# Designing a minibinder for a tryptophan-bearing helix of a calcium/calmodulin-dependent protein kinase

A tryptophan on a lysine- and arginine-rich helix marks the binding site on this vertebrate calcium/calmodulin-dependent protein kinase. The binder is a helical protein of 66 residues. All structures and effects on binding described here are computed, and none is measured.

Target sequence: MPREVDGASWKKHADDIRDIYEFRDVLGTGAFSEVILAEEKTTHKLVAIKCIAKKALEGKESSIENEIAVLHKIKHPNIVALDDIYECGGHLYLIMQLVSGGELFDRIVEKGFYTERDASRLICQVLDAVKYLHDMGIVHRDLKPENLLYYSLEEDSKIMISDFGLSKMEGSGSVLSTACGTPGYVAPEVLAQKPYSKAVDCWSIGVIAYILLCGYPPFYDENDAKLFEQILKAEYEFDPPYWDDISDSAKDFIRHLMEKDPEKRFTCEQALQHPWIAGDTALDKNIHQSVSEQIKKNFAKSKWKQAFNATAVVRHMRRLQLGTSQDGPGPGQATSHGELLAPETSGDPHVGCCRDCCAESAPELPATRPPQL

Starting binder: RRRFSDDEDDDENEEEFLRLISELSNKELFRFVYFVLDYAEKHGLSPEEMKNPAALLYLFRRFFGV

Predicted starting complex, target first:
């Protein structure tokens, strides 16, 4: 299948994307929530592919073209690169740099040892990347822990910002999503539907830093209206006992980022110069147990939702590729328990790739459906 | 007017389900999600039926043998 650049220099066309890429399974924690591992057939280069329905882009084509041109120019060691974009079968396929070290919270939970200094070093990398974007006149607008992925499994792996600018391509222009953020991370001025600036990213970094030090979000309510009220008023606290062992320097850093007035809020440059980042005031006390327990408690529902969505994408892609595969005509008939999917595997279960490894042995739901009955 | 503690039972079941999920490795989580989605497809269950915390707990216990 020849690759051609059409009249729009930012995308390529393919009759079937699978002529170019061999789709594998979802990688690790980060990759499994959003990204499908693939191999370019000619170079054997491993990449991450994100699939976007073109219908979601309807009415936004010129805006998307301009953003794509900018995305191609982004080169920063802590930002996931966009290599290519293909149009195929009513979808856009974004070919992105592969990162395999997992999502931020999963790595913290798995680490066994974790300190303020670790959080400071992580936030420093995020600030540096976002400063780069801001110097180019770009606002991310959707910074959240799910968009922070480790580059590799190495102990000293750098952190990467993913999904920059892609939310506009995914048709997230409705209601509060036009405000460009997940509610718990969104700056007050965005919720108030006021003009916003680069400062919204600095607020979100403050929210992320808060969670990194205690394991729970600064703004929380199951009722969205009450959640929005907390954010609009910037009503948060450093609650005992979770914050008793956290330095005053860390708290001061967070206060300057979670400043309600965007004109008084730290810029990324100011945040990078704060003693908690640039100095040595970040503590070395192990806070892993407390933070890990709170992360598990407070983010389980989000983790479930992400895994559910990622698995649905994998199943959809498998159906497009394997309508009459060796796994048989129906995925459920081919179930055995999981191994990682290889391109030629049929009936082999896949761990982490979301194969239907136990579908045939799956229990039936109870005949009675009420909870507990 | 509340007739049963159904909402309280659903809340307790959801909390227990999320607690169990929080202890899974990523591999275990994705394998379980795949199992749930496949089960729903094979048995003609709607997305609403698969949001039921008691059903999710049942499937969890069956899949992991607990």
């Amino acid at each position: 299948m020849p690759r051609e650049v059409d009249g729009a220099s930012w995308k390529k066309h393919a009759d079937d994307i699978r002529d170019i890429y061999e789709f594998r399974d979802v990688l690790g924690t980060g990759a499994f929530s959003e990204v499908i591992l693939a191999e370019e057939k000619t170079t054997h280069k491993l990449v991450a592919i994100k699939c976007i329905a073109k219908k979601a882009l309807e009415g936004k084509e010129s805006s998307i073209e301009n953003e794509i041109a900018v995305l191609h120019k982004i080169k920063h060691p802590n930002i996931v690169a966009l290599d290519d974009i293909y149009e195929c079968g009513g979808h856009l396929y974004l070919i992105m740099q592969l990162v395999s070290g997992g999502e931020l919270f999963d790595r913290i939970v798995e680490k066994g040892f974790y300190t303020e200094r670790d959080a400071s070093r992580l936030i420093c990398q995020v600030l540096d990347a976002v400063k780069y974007l801001h110097d180019m006149g770009i606002v991310h607008r959707d910074l959240k822990p799910e968009n922070l992925l480790y580059y590799s499994l190495e102990e000293d792996s750098k952190i990467m910002i993913s999904d920059f600018g892609l939310s506009k391509m995914e048709g997230s222009g409705s209601v509060l999503s036009t405000a460009c953020g997940t509610p718990g991370y969104v700056a007050p001025e965005v919720l108030a539907q006021k003009p916003y600036s680069k400062a919204v990213d600095c607020w979100s970094i403050g929210v992320i830093a808060y969670i990194l030090l205690c394991g729970y979000p600064p703004f929380y309510d199951e009722n969205d209206a009450k959640l929005f009220e907390q954010i609009l008023k910037a009503e948060y606290e450093f609650d005992p006992p979770y914050w008793d062992d956290i330095s005053d320097s860390a708290k001061d850093f967070i206060r300057h980022l979670m400043e309600k007035d965007p004109e008084k809020r730290f810029t990324c440059e100011q945040a990078l110069q704060h003693p908690w980042i640039a100095g040595d005031t970040a503590l070395d006390k192990n806070i892993h147990q407390s933070v890990s327990e709170q992360i598990k408690k407070n983010f389980a529902k989000s983790k479930w939702k992400q895994a559910f969505n990622a698995t649905a994408v994998v199943r959809h892609m498998r159906r497009l590729q394997l309508g009459t595969s060796q796994d048989g005509p129906g995925p459920g008939q081919a179930t055995s328990h999981g191994e990682l999917l290889a391109p030629e595997t049929s009936g082999d279960p896949h761990v982490g790739c979301c194969r239907d490894c136990c579908a045939e042995s799956a229990p039936e739901l109870p005949a009675t459906r009420p909870p507990q009955l | 007017r509340r007739r049963f503690s159904d909402d309280e039972d659903d809340d307790e079941n959801e909390e227990e389900f999320l607690r169990l999920i929080s202890e899974l490795s990523n591999k275990e989580l994705f394998r379980f999600v795949y199992f749930v989605l496949d089960y729903a497809e094979k048995h003609g269950l709607s997305p609403e039926e698969m949001k039921n915390p008691a059903a999710l707990l049942y499937l969890f216990r069956r899949f992991f043998g607990v």

The tryptophan is the target's Trp304, initially surrounded by binder residues Phe17, Ile21, Leu29, Phe32, Val33 and Leu56. Each mutant is compared with the incumbent, the best design so far. Its replacements are made together, so their individual effects can only be inferred. Residues numbered above 66 belong to the target, and lower numbers belong to the binder unless stated otherwise.

## The helical face from Lys296 to Arg315

Leu18 to Met, Ala55 to Gln and Leu59 to Phe leave predicted binding essentially unchanged, and the incumbent stays. In the first helix, the flexible methionine keeps leucine's contacts with Ala300 and Lys301 and also reaches Trp304. Positions 55 and 59, in the fourth helix, have no lasting target contact before or after.

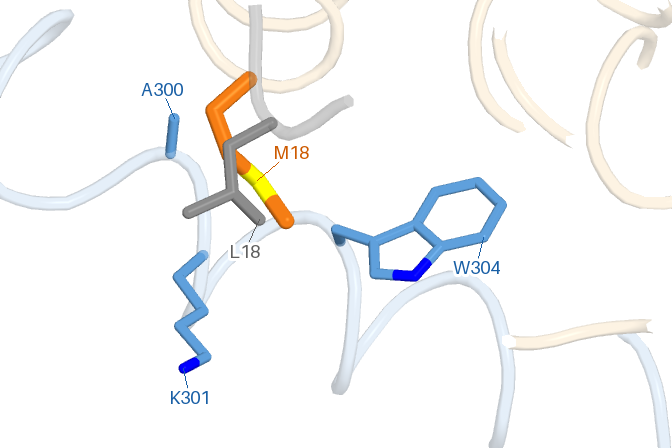
Leu18 to Met beside Ala300, Lys301 and Trp304, with the old side chain gray, the new one orange and target residues blue. Here and below, any dashes link polar atoms that lie close in one sampled model; a bond that most other predictions lack is treated as absent in the text.

With Leu24 to Tyr, Asp38 to Thr and Tyr39 to Phe, predicted binding is weaker. The binder adopts a different pose, in which loop position 24 gains a backbone hydrogen bond to Lys303 and position 39 remains uninvolved. In the second helix, Thr38 offers Arg315 only a hydrogen bond where aspartate formed a salt bridge, and the lost charge pairing is a plausible cost.

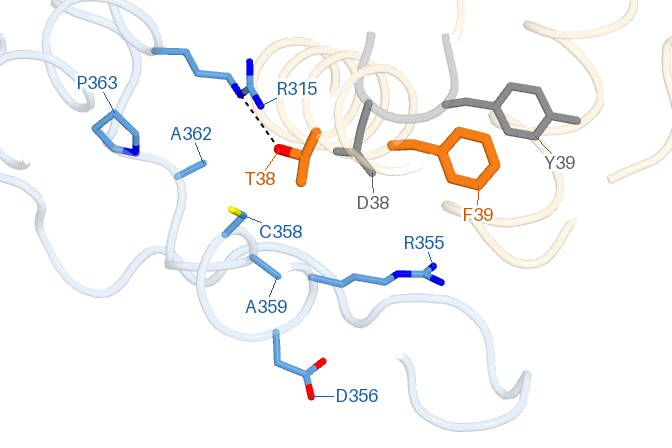
Asp38 to Thr and Tyr39 to Phe, with target residues including Arg315 and Arg355.

Predicted binding is also weaker for Asn13 to Asp, Phe17 to Tyr and Phe30 to Leu. Position 13 stays out of the interface, and Tyr17 still lies against Trp304. Phe30 rested on Ala307, whereas the smaller leucine only grazes Thr311. Either that loss or the added hydroxyl at position 17 could contribute.

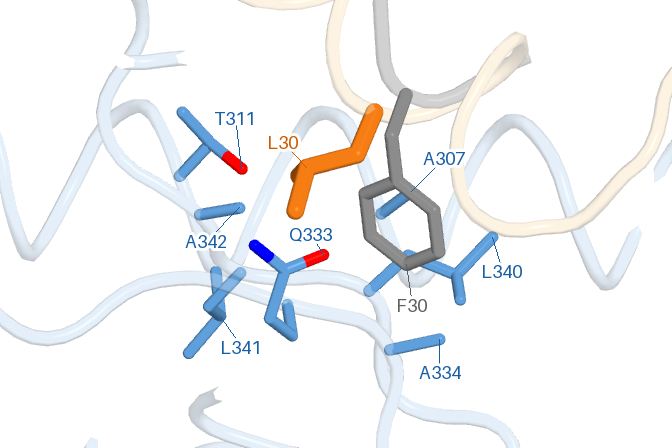
Phe30 to Leu, with target residues including Ala307 and Thr311.

Glu23 to Pro, Val36 to Met and Asp38 to Glu give weaker predicted binding. Met36 meets Trp304 more fully than valine did, and Glu38 preserves the salt bridge to Arg315. Proline, however, removes the salt bridge to Lys296 and may distort the end of the first helix, making it the likeliest cause.

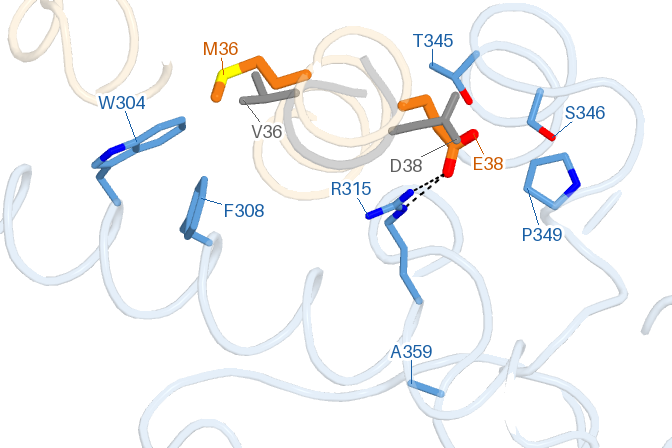
Asp38 to Glu and Val36 to Met, with target residues including Trp304, Phe308 and Arg315.

## The second helix and its neighbors

Asn26 to Ser, Val33 to Ala and Tyr34 to Arg make predicted binding stronger, and this mutant becomes the incumbent. Ser26 keeps the hydrogen bond to Asp106 but drops the one to Lys303. Ala33 retains Trp304 and Thr311 while giving up Ala307 and Phe308. Arg34 loses tyrosine's packing and its hydrogen bond to Arg318, and now sits near that like charge. These contacts do not explain the gain, although smaller side chains may let the helix settle differently, since the binder moves and Phe30 reaches the target's Gly28.

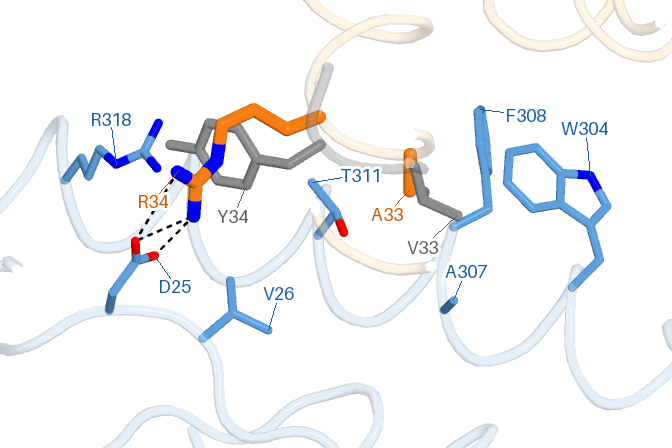
Tyr34 to Arg and Val33 to Ala, with target residues including Trp304, Thr311 and Arg318.

For Glu14 to Arg, Lys27 to Asp and Leu29 to Phe, predicted binding is weaker. Arginine at position 14 abolishes the salt bridge to Lys301, and a positive charge probably suits this lysine-rich stretch poorly. Position 27 has no consistent partner in either form. Phe29 meets Lys303, Trp304 and Ala307 as leucine did, adding bulk without new partners.

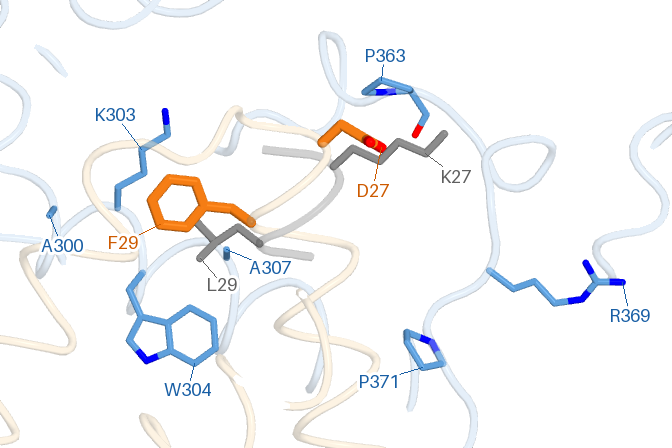
Leu29 to Phe and Lys27 to Asp, with target residues including Lys303, Trp304 and Ala307.

Predicted binding is much weaker with Ile21 to Thr, Lys27 to Ile and Glu41 to Lys. The mutant cannot be placed reliably on the target, so only the former contacts offer clues. Ile21 covered Trp304, a job less suited to small, polar threonine, and Glu41 paired with Arg315, which lysine should repel.

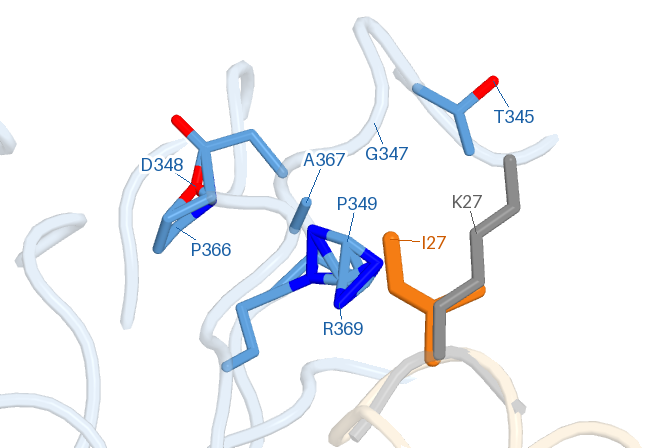
Lys27 to Ile, overlaid on the earlier design's pose, with target residues including Pro349, Pro366 and Arg369.

Glu14 to Val, Ser22 to Val and Val36 to Ile likewise yield much weaker predicted binding. The salt bridge to Lys301 disappears again, while Val22 stays against Lys296 as serine did. Ile36 only brushes Trp304 and Phe308, whereas valine now sat firmly on the tryptophan, and Leu29 slips off Ala307. Two new β-branched residues may also destabilize the first helix.

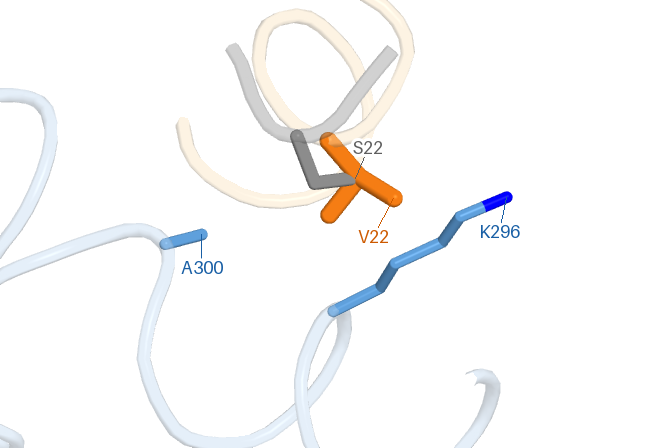
Ser22 to Val near Lys296 and Ala300, with the old binder overlaid on the new pose.

Stronger predicted binding follows Glu23 to Asp, Phe30 to Arg and Leu37 to Phe, which pass into a new incumbent. Asp23 maintains the salt bridge to Lys296. Arg30 gives up phenylalanine's packing with Ala307 and the target's Val26 and Gly28, touching the site only lightly. Phe37 occupies leucine's place among Phe308, Thr311, Ala312 and Arg315, where a broad ring may fit better. As the binder readjusts, Ile21 reaches Ala300, Ala33 reaches Ala307, Lys51 meets Phe308, and Arg34 is no longer close to Arg318.

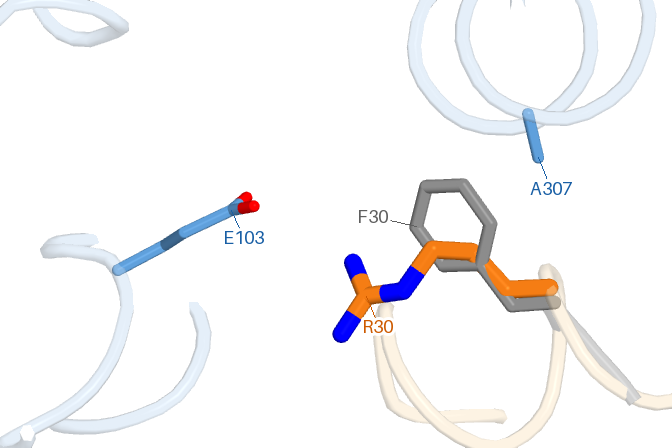
Phe30 to Arg near Glu103 and Ala307, with the old binder overlaid on the new pose.

## The connecting loop and flanking helices

Leu24 to Gly, Phe37 to Met and Asp38 to Ala make predicted binding much weaker. No dependable complex emerges. The replacements remove the ring beside Phe308 and a salt bridge to Arg315, and glycine may loosen the loop whose backbone bonded to Lys303. Any of these could be responsible.

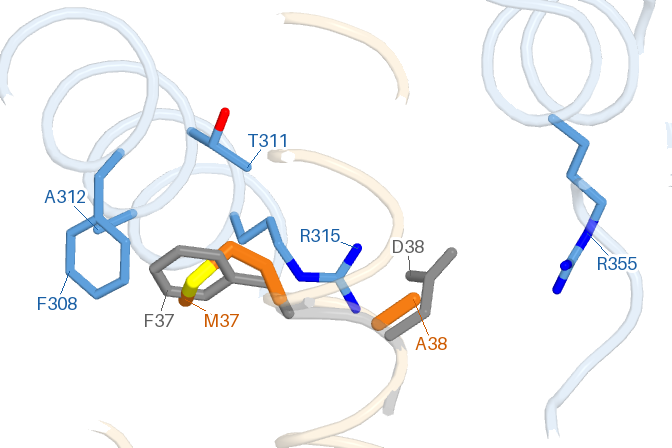
Phe37 to Met and Asp38 to Ala, overlaid on the earlier design's pose, with target residues including Phe308, Thr311, Ala312 and Arg315.

Combining Ser22 to Asp, Leu24 to Trp and Arg34 to Met results in much weaker predicted binding. The local contacts do not account for it. Asp22 still touches Lys296, Trp24 keeps the backbone bond to Lys303 and adds Pro366, and Met34 lies against Thr311 and Arg315, which arginine only skimmed. Elsewhere, Ile21 leaves Ala300 and Ala33 leaves Ala307, suggesting a poorer fit along the target helix.

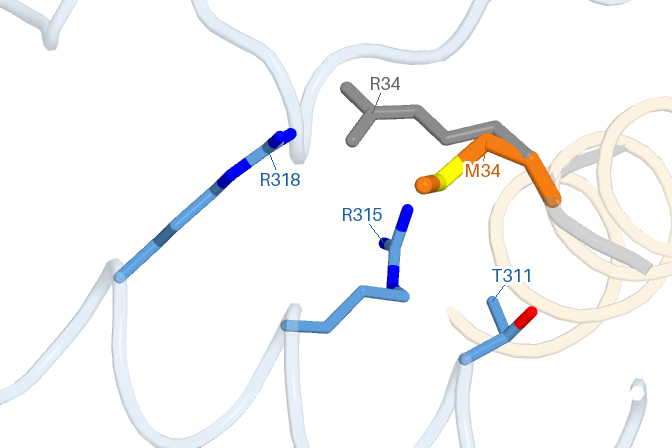
Arg34 to Met near Thr311, Arg315 and Arg318, with the old binder overlaid on the new pose.

With Asp23 to Glu, Lys27 to Tyr and Leu29 to Ala, predicted binding is stronger, and all three are carried forward. Glu23 restores the original residue and still pairs with Lys296. Tyr27 trades lysine's hydrogen bond to Ser361 for a glancing contact with Pro343. Ala29 just reaches Lys303, Trp304 and Ala307, where leucine leaned on Lys303. Leu56 leaves Trp304, but Ile21 gains a backbone hydrogen bond to Lys303, so the smaller side chain may allow a closer approach there.

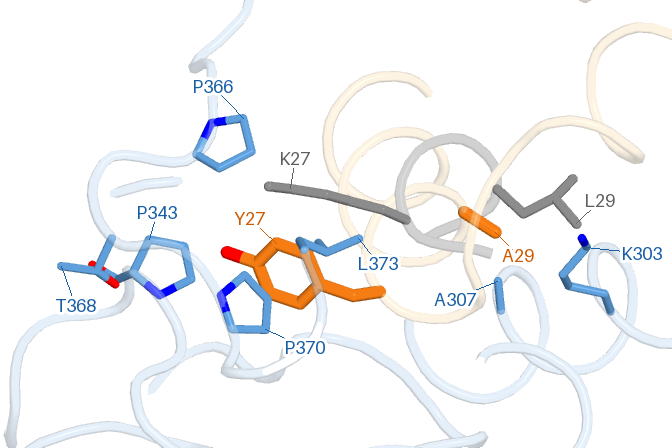
Lys27 to Tyr and Leu29 to Ala, with target residues including Lys303, Ala307 and Pro343.

Predicted binding becomes much weaker on changing Leu18 to Tyr, Leu24 to Phe and Phe32 to Met. The mutant's position on the target is too uncertain to assign contacts. Tyrosine may be too bulky for the spot by Ala300 and Lys301 that accommodated leucine and methionine. Met32 also removes an aromatic partner of Trp304, and Phe24 puts a ring in the loop by Lys303.

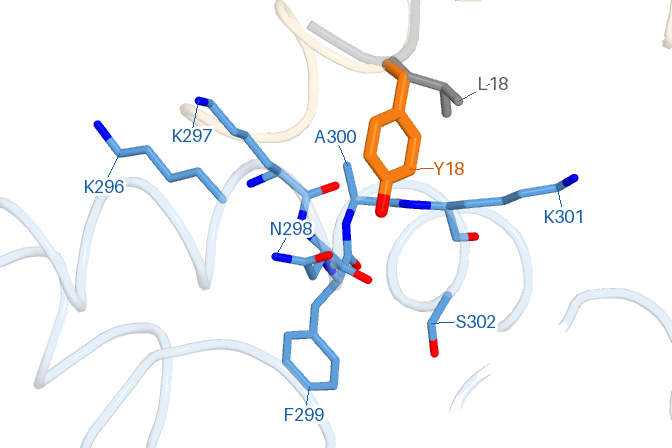
Leu18 to Tyr, overlaid on the earlier design's pose, with target residues Lys296 through Ser302.

Leu24 to Ile, Arg30 to Phe and Phe63 to Trp make no clear difference to predicted binding, so the incumbent is retained. Ile24 preserves the backbone bond to Lys303. Arg30, which in the incumbent forms a salt bridge with Glu103 and rests on Ala307, gives way to a ring against Ala310, Thr311 and the target's Val26. Trp63 reaches Arg369, whereas phenylalanine had no regular partner. The new packing may offset the lost salt bridge.

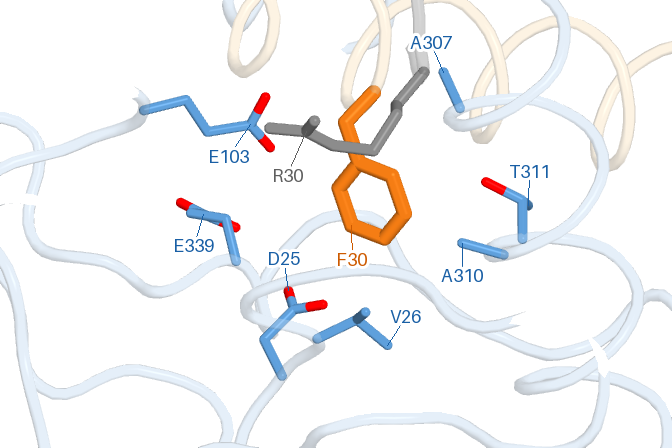
Arg30 to Phe, with the target's Val26, Glu103, Ala307, Ala310 and Thr311 among the residues drawn.

## The assembled interface

The best design differs from the start at Ser26, Tyr27, Ala29, Arg30, Ala33, Arg34 and Phe37. Its predicted binding is much stronger than the starting binder's, and its interface is modelled with confidence.

Final binder: RRRFSDDEDDDENEEEFLRLISELSSYEARRFARFVFDYAEKHGLSPEEMKNPAALLYLFRRFFGV

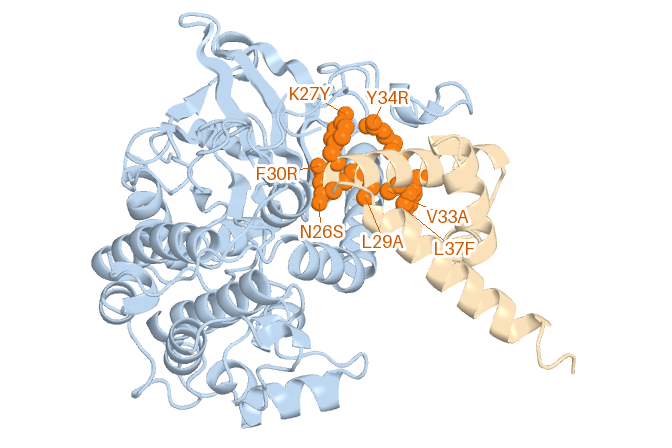
The final complex, with the target pale blue, the binder pale orange and side chains that differ from the start as orange spheres.

The predictions favor a nonpolar strip along the target helix. Phe17, Ile21, Phe32 and Ala33 enclose Trp304, Leu18 covers Ala300 and Lys301, and Phe37 joins Met50 and Lys51 at Phe308. Small residues appear to suit positions 26, 29 and 33, and a ring suits position 37.

Around that strip, the favored design pairs opposite charges. Glu23 meets Lys296, where aspartate also serves, and Asp38 and Glu41 meet Arg315. Arg30 and Arg34 reach Glu103 and Glu344, although position 30 also tolerates phenylalanine. Ser26 hydrogen-bonds to Glu103 and Asp106, and the backbone at positions 21 and 24 bonds to Lys303.

With the caveat that no replacement is tested alone, the predictions argue against removing the acids that face Lys296 and Arg315, weakening the nonpolar cover of Trp304, or adding aromatic bulk at positions 18 and 29. They also favor keeping serine at position 22 and leucine or isoleucine, rather than glycine or an aromatic residue, at position 24.